Engineer: The target is a DUF2251 domain-containing protein from Pseudomonadota, possibly one domain of a longer chain. The binder is an antibody Fv, numbered sequentially along each chain, with H: for heavy and L: for light.

Target: MNEIFESAVRSAGDLAGVFEYDGETGYFYLYEVDADSGDKIADVIWIFSGQPDFSQSDVSVRWDSSQRTVGLLIGTVLWAAFDPGSKQKFGGDYRSDGAPNIPNEVICQFTHRQ

Starting design: VH: QVQLQQSGAELMNPGASVKISCKSTGYSNEFYTIEWVKQRPGHGLEWMGEIRLLNFKTNHNEKFKGKAIFTADASSNTAYMELSSLTSEDSAVYYCARTKLPFSARLAYWGQGTLVTVSA VL: DVLMTQTPLSLPVSLGDQASISCRSSQTLLSSNGNNFLEWYLQKPGQSPKLLIYKASNRASGVPDRVSGSGSGTDFTLKISRVEAEDLGVYYCFQGLKVPRTFGGGTKLEIK

Predicted starting complex, target first:
């Protein structure tokens, strides 16, 4: 039960944010849902290695209300995000005693839900 | 901890159809794909096609279009392959295999194989 | 279709020898994201194939350090530094990048 998996497919059904911890390393990646190519991972952000201080229930993946940016939240904190339209990515490098390196304008996208 | 359990061996008459099941247990997610592989006696491995569990989209090796149909039942985590118009060329062991999504091998987990024998 | 050519077809060895198996693809397996979609499998008699190597060089869980993969693009190699009895069987390379996915023809590693 070491593994953690969370995902969110955007409403168009074409892209997903996916967080996977395999018991050793946690990655957040941008996944192309309908690609026929074996390489369905459009981008990746390293989150951490080793044992987490959080559990499955602390992790969420969601798209912002405009369906443009997908984020990984641990607790209530945005730790990583992809903006597929601009090909930008943000965050990663999770530390229990640290803070994410994410611009405030990106964070605000996820605080104005609905 | 992922396991793929296939249905048992089949002895078939020419011209018949057979449906092989592949039940996945253990760690699961909506993004995995079931791959189907043929191995004739004394021969190598041949990729037949695949089905995506998220949306049931399929891809075929062109050689097996019209021969094989791939379906799945998400509620039971079971994929199926139906072979039609059986001939002796269809006598083989058939494997299902599955990814460990998403940064992993395509054929990370394998079923035990299902022997299909078509009487000559 | 991507043609996967393995050499040799048969590789007789003594226990303790080094073994080297080549796989060449007719098209590049290096994706636009920098990953080589080349996998290696071992099939022992009467068993299902088992994953050894993915993304050209990553060992699957439980695969000993004496088994290694290398290469990029169209040329790939599997090496076994000291062959043990458990290494005997048929080795297959596989590409999962392009549809149809394709296997190499196999290399039988056997005692001479």
């Amino acid at each position: 039960m070491n593994e953690i998996f969370e995902s969110a497919v955007r409403s168009a059904g074409d892209l997903a944010g996916v967080f996977e911890y395999d018991g050793e390393t946690g990655y957040f990646y941008l996944y192309e849902v309908d690609a026929d190519s074996g390489d369905k991972i459009a981008d990746v952000i390293w989150i951490f290695s080793g044992q987490p201080d959080f559990s499955q229930s602390d992790v969420s993946v969601r798209w912002d209300s405009s369906q443009r940016t997908v984020g990984l939240l641990i607790g209530t904190v945005l730790w990583a995000a992809f903006d597929p339209g601009s090909k930008q990515k943000f965050g990663g490098d999770y530390r229990s005693d640290g803070a994410p390196n994410i611009p405030n304008e990106v964070i605000c996208q996820f605080t104005h839900r609905q | 901890q992922v396991q793929l359990q296939q249905s048992g061996a089949e002895l078939m008459n020419p011209g018949a159809s057979v449906k092989i099941s592949c039940k996945s247990t253990g760690y699961s997610n909506e993004f995995y794909t079931i791959e189907w592989v043929k191995q004739r006696p004394g021969h190598g491995l041949e990729w037949m096609g695949e089905i995506r569990l998220l949306n049931f989209k399929t891809n075929h090796n062109e050689k097996f279009k019209g021969k094989a149909i791939f379906t799945a039942d998400a509620s039971s985590n079971t994929a199926y392959m139906e072979l039609s118009s059986l001939t002796s060329e269809d006598s083989a062991v058939y494997y299902c295999a599955r990814t460990k999504l998403p940064f992993s091998a395509r054929l990370a987990y394998w079923g035990q194989g299902t022997l299909v024998t078509v009487s000559a | 279709d991507v043609l996967m050519t393995q050499t040799p077809l048969s590789l007789p060895v003594s226990l303790g020898d080094q073994a080297s198996i080549s796989c060449r693809s007719s098209q590049t397996l290096l994706s636009s994201n920098g990953n080589n979609f080349l996998e290696w499998y071992l099939q022992k008699p009467g068993q299902s194939p088992k994953l050894l190597i993915y993304k050209a060089s990553n060992r699957a869980s439980g695969v000993p350090d004496r088994v290694s993969g290398s290469g990029s693009g169209t040329d790939f190699t599997l090496k076994i530094s000291r062959v043990e009895a458990e290494d005997l069987g048929v080795y297959y390379c596989f590409q999962g990048l392009k549809v149809p996915r394709t296997f190499g023809g196999g290399t039988k590693l056997e005692i001479k």

How does the starting design sit?

Analyst: It covers some of the target's strands and the loop from Val33 to Ile41. On the strand side, H:Phe31 lies among Phe5, Ser7, Val9, Ala16, Val18 and Tyr31, while H:Lys100 forms a salt bridge with Glu3. Over the loop, H:Arg52 and H:Lys57 pair with Asp36, and H:Asn59 hydrogen-bonds to it. The light chain holds the far end: L:Ser31 and L:Asn33 bond to Asp39, L:Phe37 rests on Gly38 and Asp39, and L:Leu97 shares a backbone-to-backbone hydrogen bond with Gly38.

Engineer: How far can these structures and rankings be trusted?

Analyst: They are all computed, not measured. A structure prediction model builds each complex, and its own rating of the interface says whether binding should rise or fall.

Engineer: The first round combines H:Asn59 to Gly, H:Pro102 to Ser and L:Leu97 to Pro. Is the variant predicted to strengthen or weaken binding?

Analyst: Predicted to weaken it, so the starting design remains the running best. H:Asn59 had bonded to Asp36, and glycine has no side chain to do so. H:Pro102 had packed against Tyr29, Tyr31 and Ile41; H:Ser102 touches Tyr27 instead and makes a backbone hydrogen bond to Tyr29. L:Pro97 loses the backbone bond with Gly38. Proline lacks a backbone NH, which may contribute, but the three mutations can't be separated.

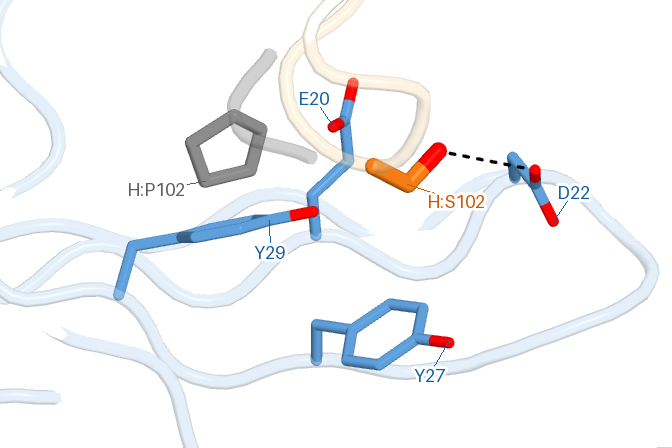
H:Pro102 to Ser, with the old binder laid onto the new pose: old side chain gray, new one orange, and target residues Glu20, Asp22, Tyr27 and Tyr29 blue. Each close-up shows one of several predicted models, with close polar atoms joined by dashes; the text counts only contacts that most of the models share.

Engineer: Next, H:Phe31 to Val with L:Arg101 to Trp. In which direction does the pair push binding?

Analyst: Nowhere; predicted binding stays about level, and the running best is unchanged. That is surprising, because H:Val31 keeps only Tyr31 from the broad hydrophobic patch that H:Phe31 covered. L:Arg101 gives up its hydrogen bond to the backbone of Asp36, and L:Trp101 lies against Gly38. H:Arg52 also loses its salt bridge with Asp36. The contacts don't explain why so little changes.

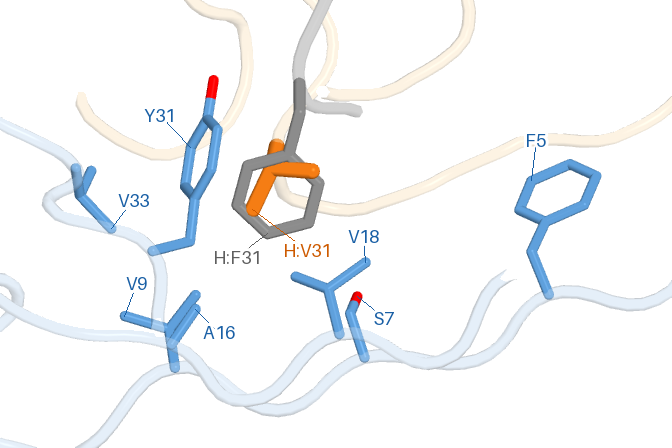
H:Phe31 to Val, beside target residues Phe5, Val9, Val18 and Tyr31.

Engineer: Now H:Leu54 to Tyr, H:Phe103 to Lys and L:Phe37 to Lys. What is the predicted outcome for complex formation?

Analyst: Complex formation is predicted to be strongly disfavoured, and the running best stands. Before the change, H:Leu54 meets Val33, H:Phe103 meets Ile41, and L:Phe37 covers Gly38 and Asp39. Afterwards the model can't place the binder reliably, so there are no new contacts to interpret. Two of the mutations swap an aromatic ring for a charged chain, which plausibly costs hydrophobic packing, though no single mutation can be blamed.

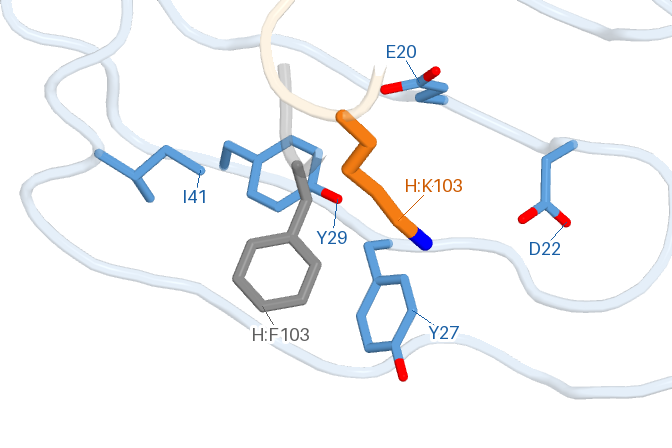
H:Phe103 to Lys, with target residues Tyr27, Tyr29 and Ile41 among those drawn.

Engineer: H:Asn29 to Gly and H:Lys100 to Gly come together. Describe the binding consequence.

Analyst: Decline, and a large one in the prediction; the running best stays. H:Asn29 had packed on Phe5, and H:Lys100 had paired with Glu3. Glycine can do neither through a side chain, so losing the charge pair is a reasonable suspect. Again the predicted placement is too uncertain to read, and the two losses can't be ranked.

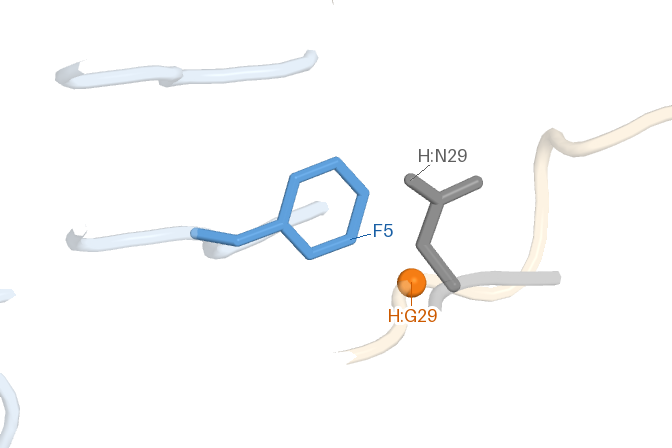
H:Asn29 to Gly, beside target residue Phe5.

Engineer: Moving to the light chain: L:Phe37 to Tyr with L:Leu97 to Arg. Is binding predicted to strengthen or weaken?

Analyst: Predicted to weaken, leaving the running best in place. Neither new side chain holds a lasting contact: the packing of L:Phe37 on Gly38 and Asp39 goes, as does the backbone bond between L:Leu97 and Gly38. The whole binder shifts, and H:Asn59 and L:Asn33 lose their hydrogen bonds to Asp36 and Asp39. Fresh heavy-chain contacts with Glu3, Asp22 and Val18 don't appear to compensate.

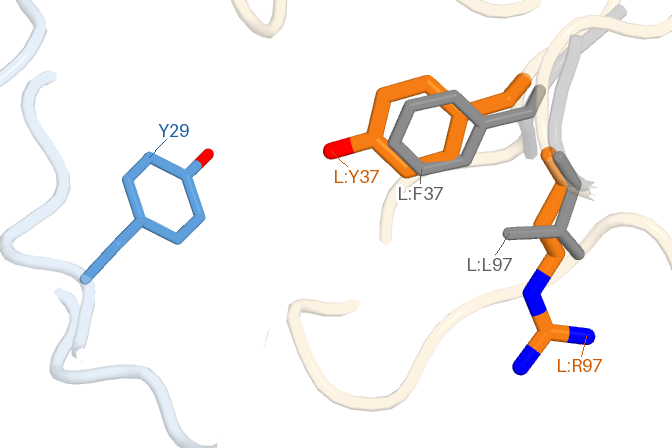
L:Leu97 to Arg and L:Phe37 to Tyr, with the old binder laid onto the new pose and target residue Tyr29 drawn.

Engineer: L:Phe37 to Tyr returns, this time with H:Leu101 to His. Which way does binding go?

Analyst: Downward in the prediction, so the running best is still the starting design. H:Leu101 only grazed Glu20, whereas H:His101 packs against it. L:Tyr37 keeps no more than a faint touch on Asp39 and Ile41. As in the previous round, the bonds from H:Asn59 to Asp36 and from L:Asn33 to Asp39 disappear. Tyrosine at L:37 is common to both declines, which makes it a suspect, not a proven cause.

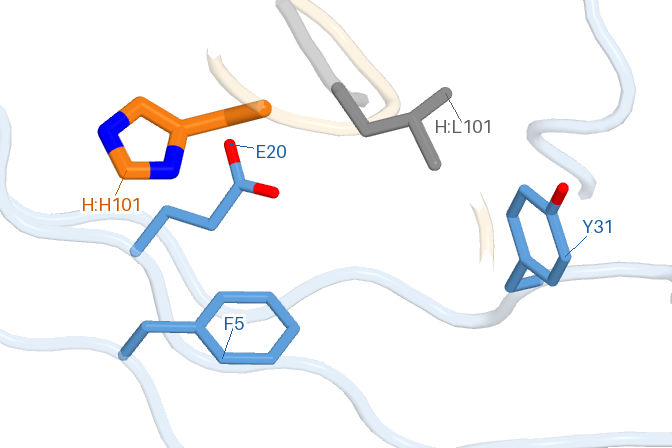
H:Leu101 to His, beside target residues Phe5, Glu20 and Tyr31.

Engineer: Then H:Arg52 to Lys, H:Phe103 to Ala and L:Asn33 to Arg. What happens to complex formation?

Analyst: Complex formation is predicted to be favoured, and this variant becomes the running best. L:Asn33 had hydrogen-bonded to Asp39 and to the backbone of Ile41. L:Arg33 forms salt bridges with both Glu32 and Asp39, so matching positive charge to this acidic stretch may help. H:Lys52 bonds to the backbone of Val33 and Ala35, in place of the wider set of contacts arginine made. H:Ala103 loses the hold on Ile41, but H:Leu101 now packs there and on Tyr29 and Tyr31. The credit belongs to the trio, since no mutation is tested alone.

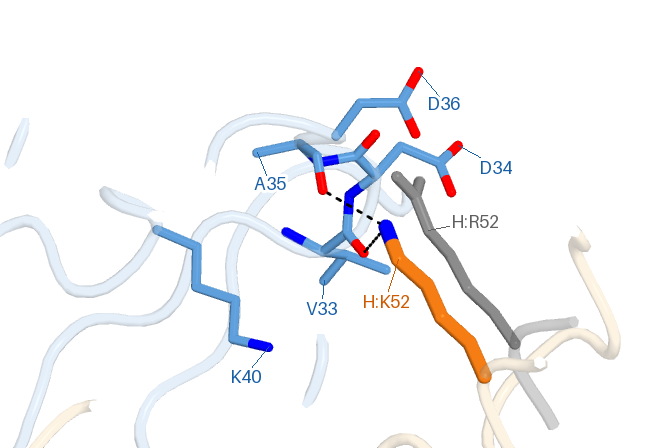
H:Arg52 to Lys, beside target residues Val33, Asp34, Ala35, Asp36 and Lys40.

Engineer: On that new background, L:Ser61 to Val alone. One word?

Analyst: None: predicted binding is about the same, and the running best doesn't change. Neither serine nor valine at L:61 makes a steady contact with the target, which fits the flat result. H:Pro102 picks up packing on Ile41, with no visible benefit.

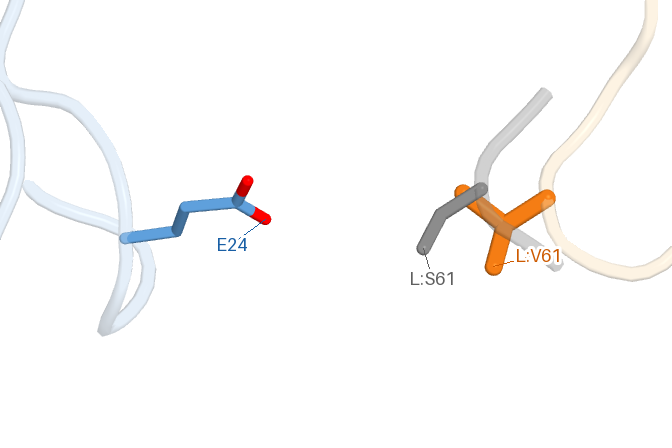
L:Ser61 to Val, with target residue Glu24 drawn.

Engineer: H:Leu101 to Ser and L:Gly96 to Asn. Is the variant predicted to strengthen or weaken binding?

Analyst: Predicted to strengthen it, and both mutations carry forward in the new running best. H:Leu101 gives up its packing on Tyr29, Tyr31 and Ile41, and H:Ser101 hydrogen-bonds to Glu20. L:Asn96 gains a backbone-to-backbone bond with Gly38, which L:Gly96 barely reached. H:Lys100 also pairs with Glu3. A small polar residue facing an acidic one is a plausible part of the gain, but the light-chain mutation may matter as much.

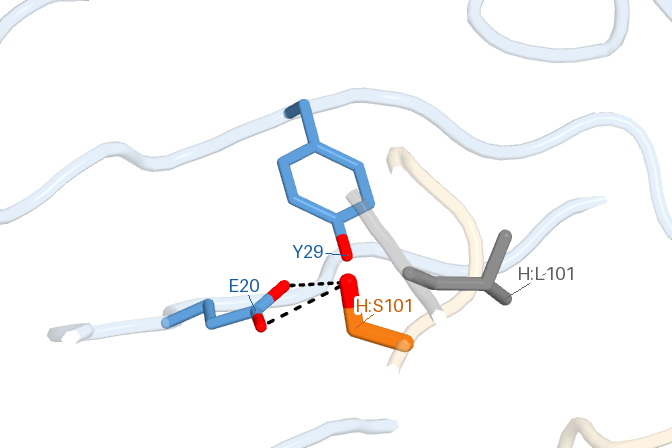
H:Leu101 to Ser, with the old binder laid onto the new pose and target residues Glu20 and Tyr29 drawn.

Engineer: Keep that position in view: H:Ser101 to Gln, alone. Which direction?

Analyst: Downward, by prediction, so serine stays in the running best. H:Gln101 packs on Phe5 and Glu20 but loses serine's hydrogen bond to Glu20. Glutamine is polar too, so polarity alone isn't enough; its greater size may be the problem.

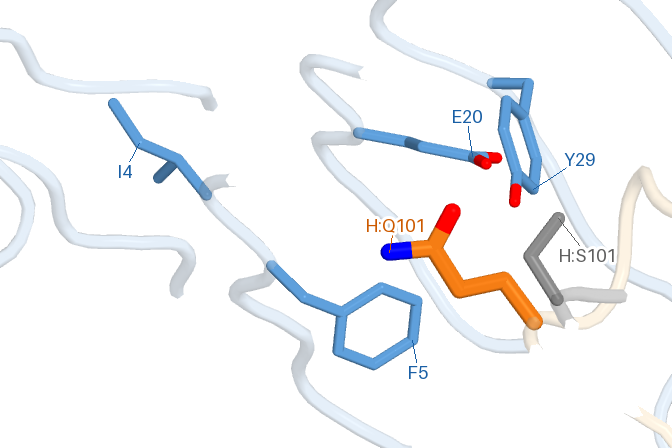
H:Ser101 to Gln, beside target residues Ile4, Phe5, Glu20 and Tyr29.

Engineer: H:Ala105 to Thr with L:Phe37 to Leu. What is predicted for complex formation?

Analyst: It is predicted to be essentially unaffected, and the running best holds. L:Leu37 rests on Gly38 and Asp39 just as phenylalanine did, so another hydrophobic side chain seems able to fill that place. H:Thr105 adds contact with the same two residues, where H:Ala105 had none. Against that, H:Lys52 loses its links to Asp34 and Asp36.

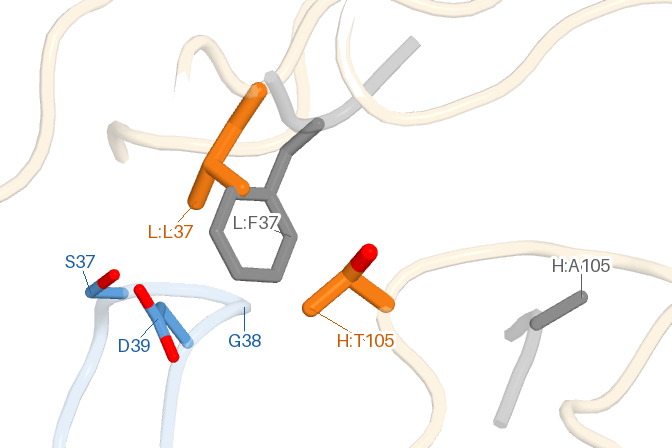
L:Phe37 to Leu and H:Ala105 to Thr, beside target residues Ser37, Gly38 and Asp39.

Engineer: H:Asn29 to Arg, by itself. The consequence?

Analyst: Decline, as predicted; asparagine stays in the running best. Both side chains pack on Phe5, so the direct contact doesn't explain the loss. H:Tyr27 does let go of Phe5. The arginine also brings a positive charge that finds no acidic partner, which may be a cost.

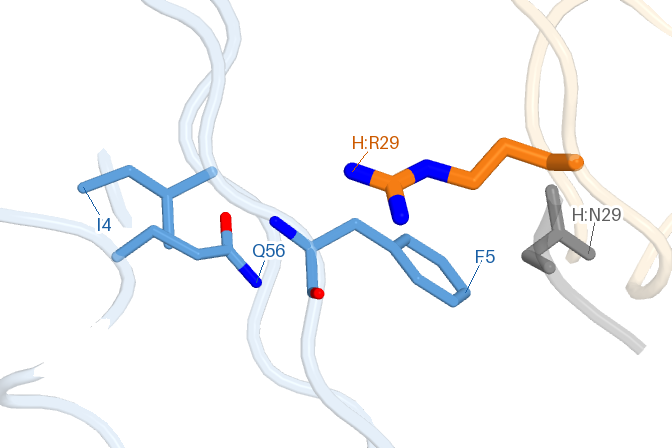
H:Asn29 to Arg, beside target residues Ile4, Phe5 and Gln56.

Engineer: H:Arg106 to Tyr, also alone. Stronger or weaker?

Analyst: Neither; predicted binding stays about the same, and so does the running best. H:Arg106 sits near Lys40, a like charge, and H:Tyr106 removes that clash without making a steady contact. The relief may be offset, because L:Arg101 now comes close to Lys40 and H:Lys52 loses its salt bridge with Asp36.

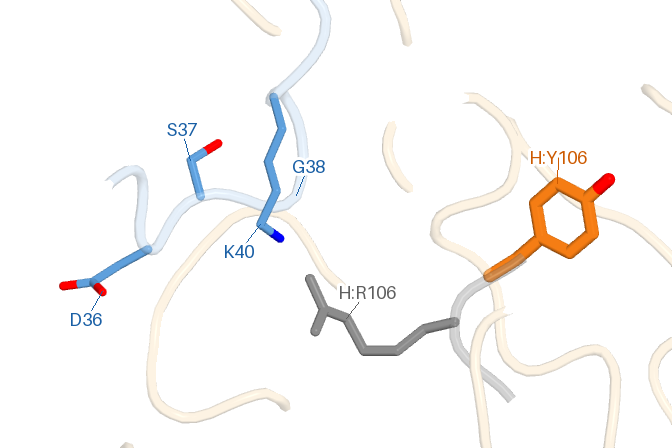
H:Arg106 to Tyr, beside target residues Asp36, Ser37, Gly38 and Lys40.

Engineer: And H:Leu54 to Glu, alone. In which direction does it push binding?

Analyst: Upward in the prediction, and it becomes the running best. H:Leu54 had packed on Val33; H:Glu54 turns to Tyr31, packing on it and hydrogen-bonding to it. Leucine's side chain can't form such a bond, which probably helps. The gain comes even though H:Lys52 loses its links to Asp34 and Asp36.

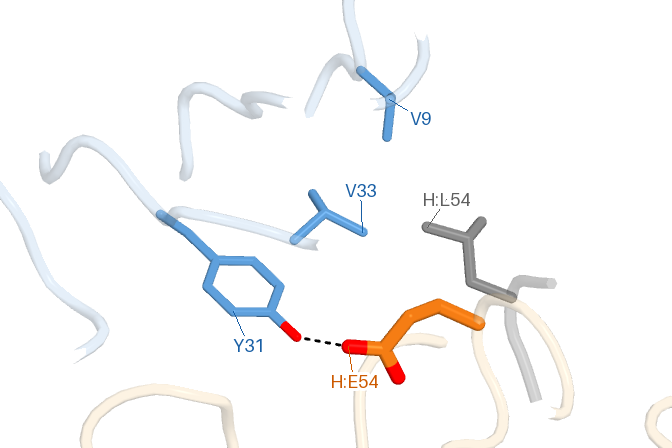
H:Leu54 to Glu, beside target residues Val9, Tyr31 and Val33.

Engineer: Which design stands at the end, and how does it compare with the start?

Analyst: The last running best is the overall best, predicted to bind far better than the starting design. It carries H:Arg52 to Lys, H:Leu54 to Glu, H:Leu101 to Ser, H:Phe103 to Ala, L:Asn33 to Arg and L:Gly96 to Asn.

Final design: VH: QVQLQQSGAELMNPGASVKISCKSTGYSNEFYTIEWVKQRPGHGLEWMGEIKLENFKTNHNEKFKGKAIFTADASSNTAYMELSSLTSEDSAVYYCARTKSPASARLAYWGQGTLVTVSA VL: DVLMTQTPLSLPVSLGDQASISCRSSQTLLSSRGNNFLEWYLQKPGQSPKLLIYKASNRASGVPDRVSGSGSGTDFTLKISRVEAEDLGVYYCFQNLKVPRTFGGGTKLEIK

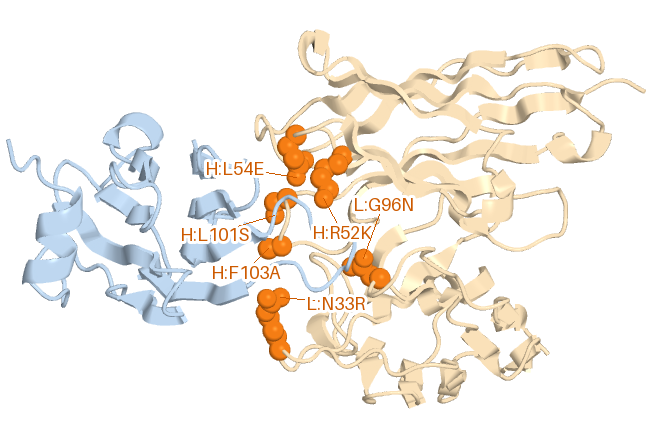
The whole final complex, target pale blue and binder pale orange, with the side chains that differ from the start shown as orange spheres.

Engineer: So what does this target want from a binder?

Analyst: On the strand side, the predictions favor a small polar residue at H:101, where serine beats glutamine directly, and glutamate at H:54 to engage Tyr31. They favor asparagine at H:29 over arginine. Keeping H:Lys100 opposite Glu3 looks sensible, though its loss was only tested alongside another mutation.

Engineer: And around the loop?

Analyst: There they favor positive charge at L:33, facing Glu32 and Asp39, and a hydrophobic side chain at L:37: leucine holds level, while variants with tyrosine or lysine fall. Backbone bonds to Gly38 from L:96 and L:97 seem worth protecting, and so does H:Asn59 near Asp36. All of these rest on combined mutations, so they are leads rather than rules. H:103 doesn't need its large ring, since alanine sits in the best design.

Engineer: What should be avoided?

Analyst: Avoid stripping side chains to glycine where they meet Phe5, Glu3 or Asp36, and avoid adding positive charge beside Phe5 without an acidic partner. Contact totals mislead too: H:Phe31 loses most of its packing as valine, in a pair, with little predicted effect. Changes at L:61 and H:106 look neutral, so effort is better spent elsewhere.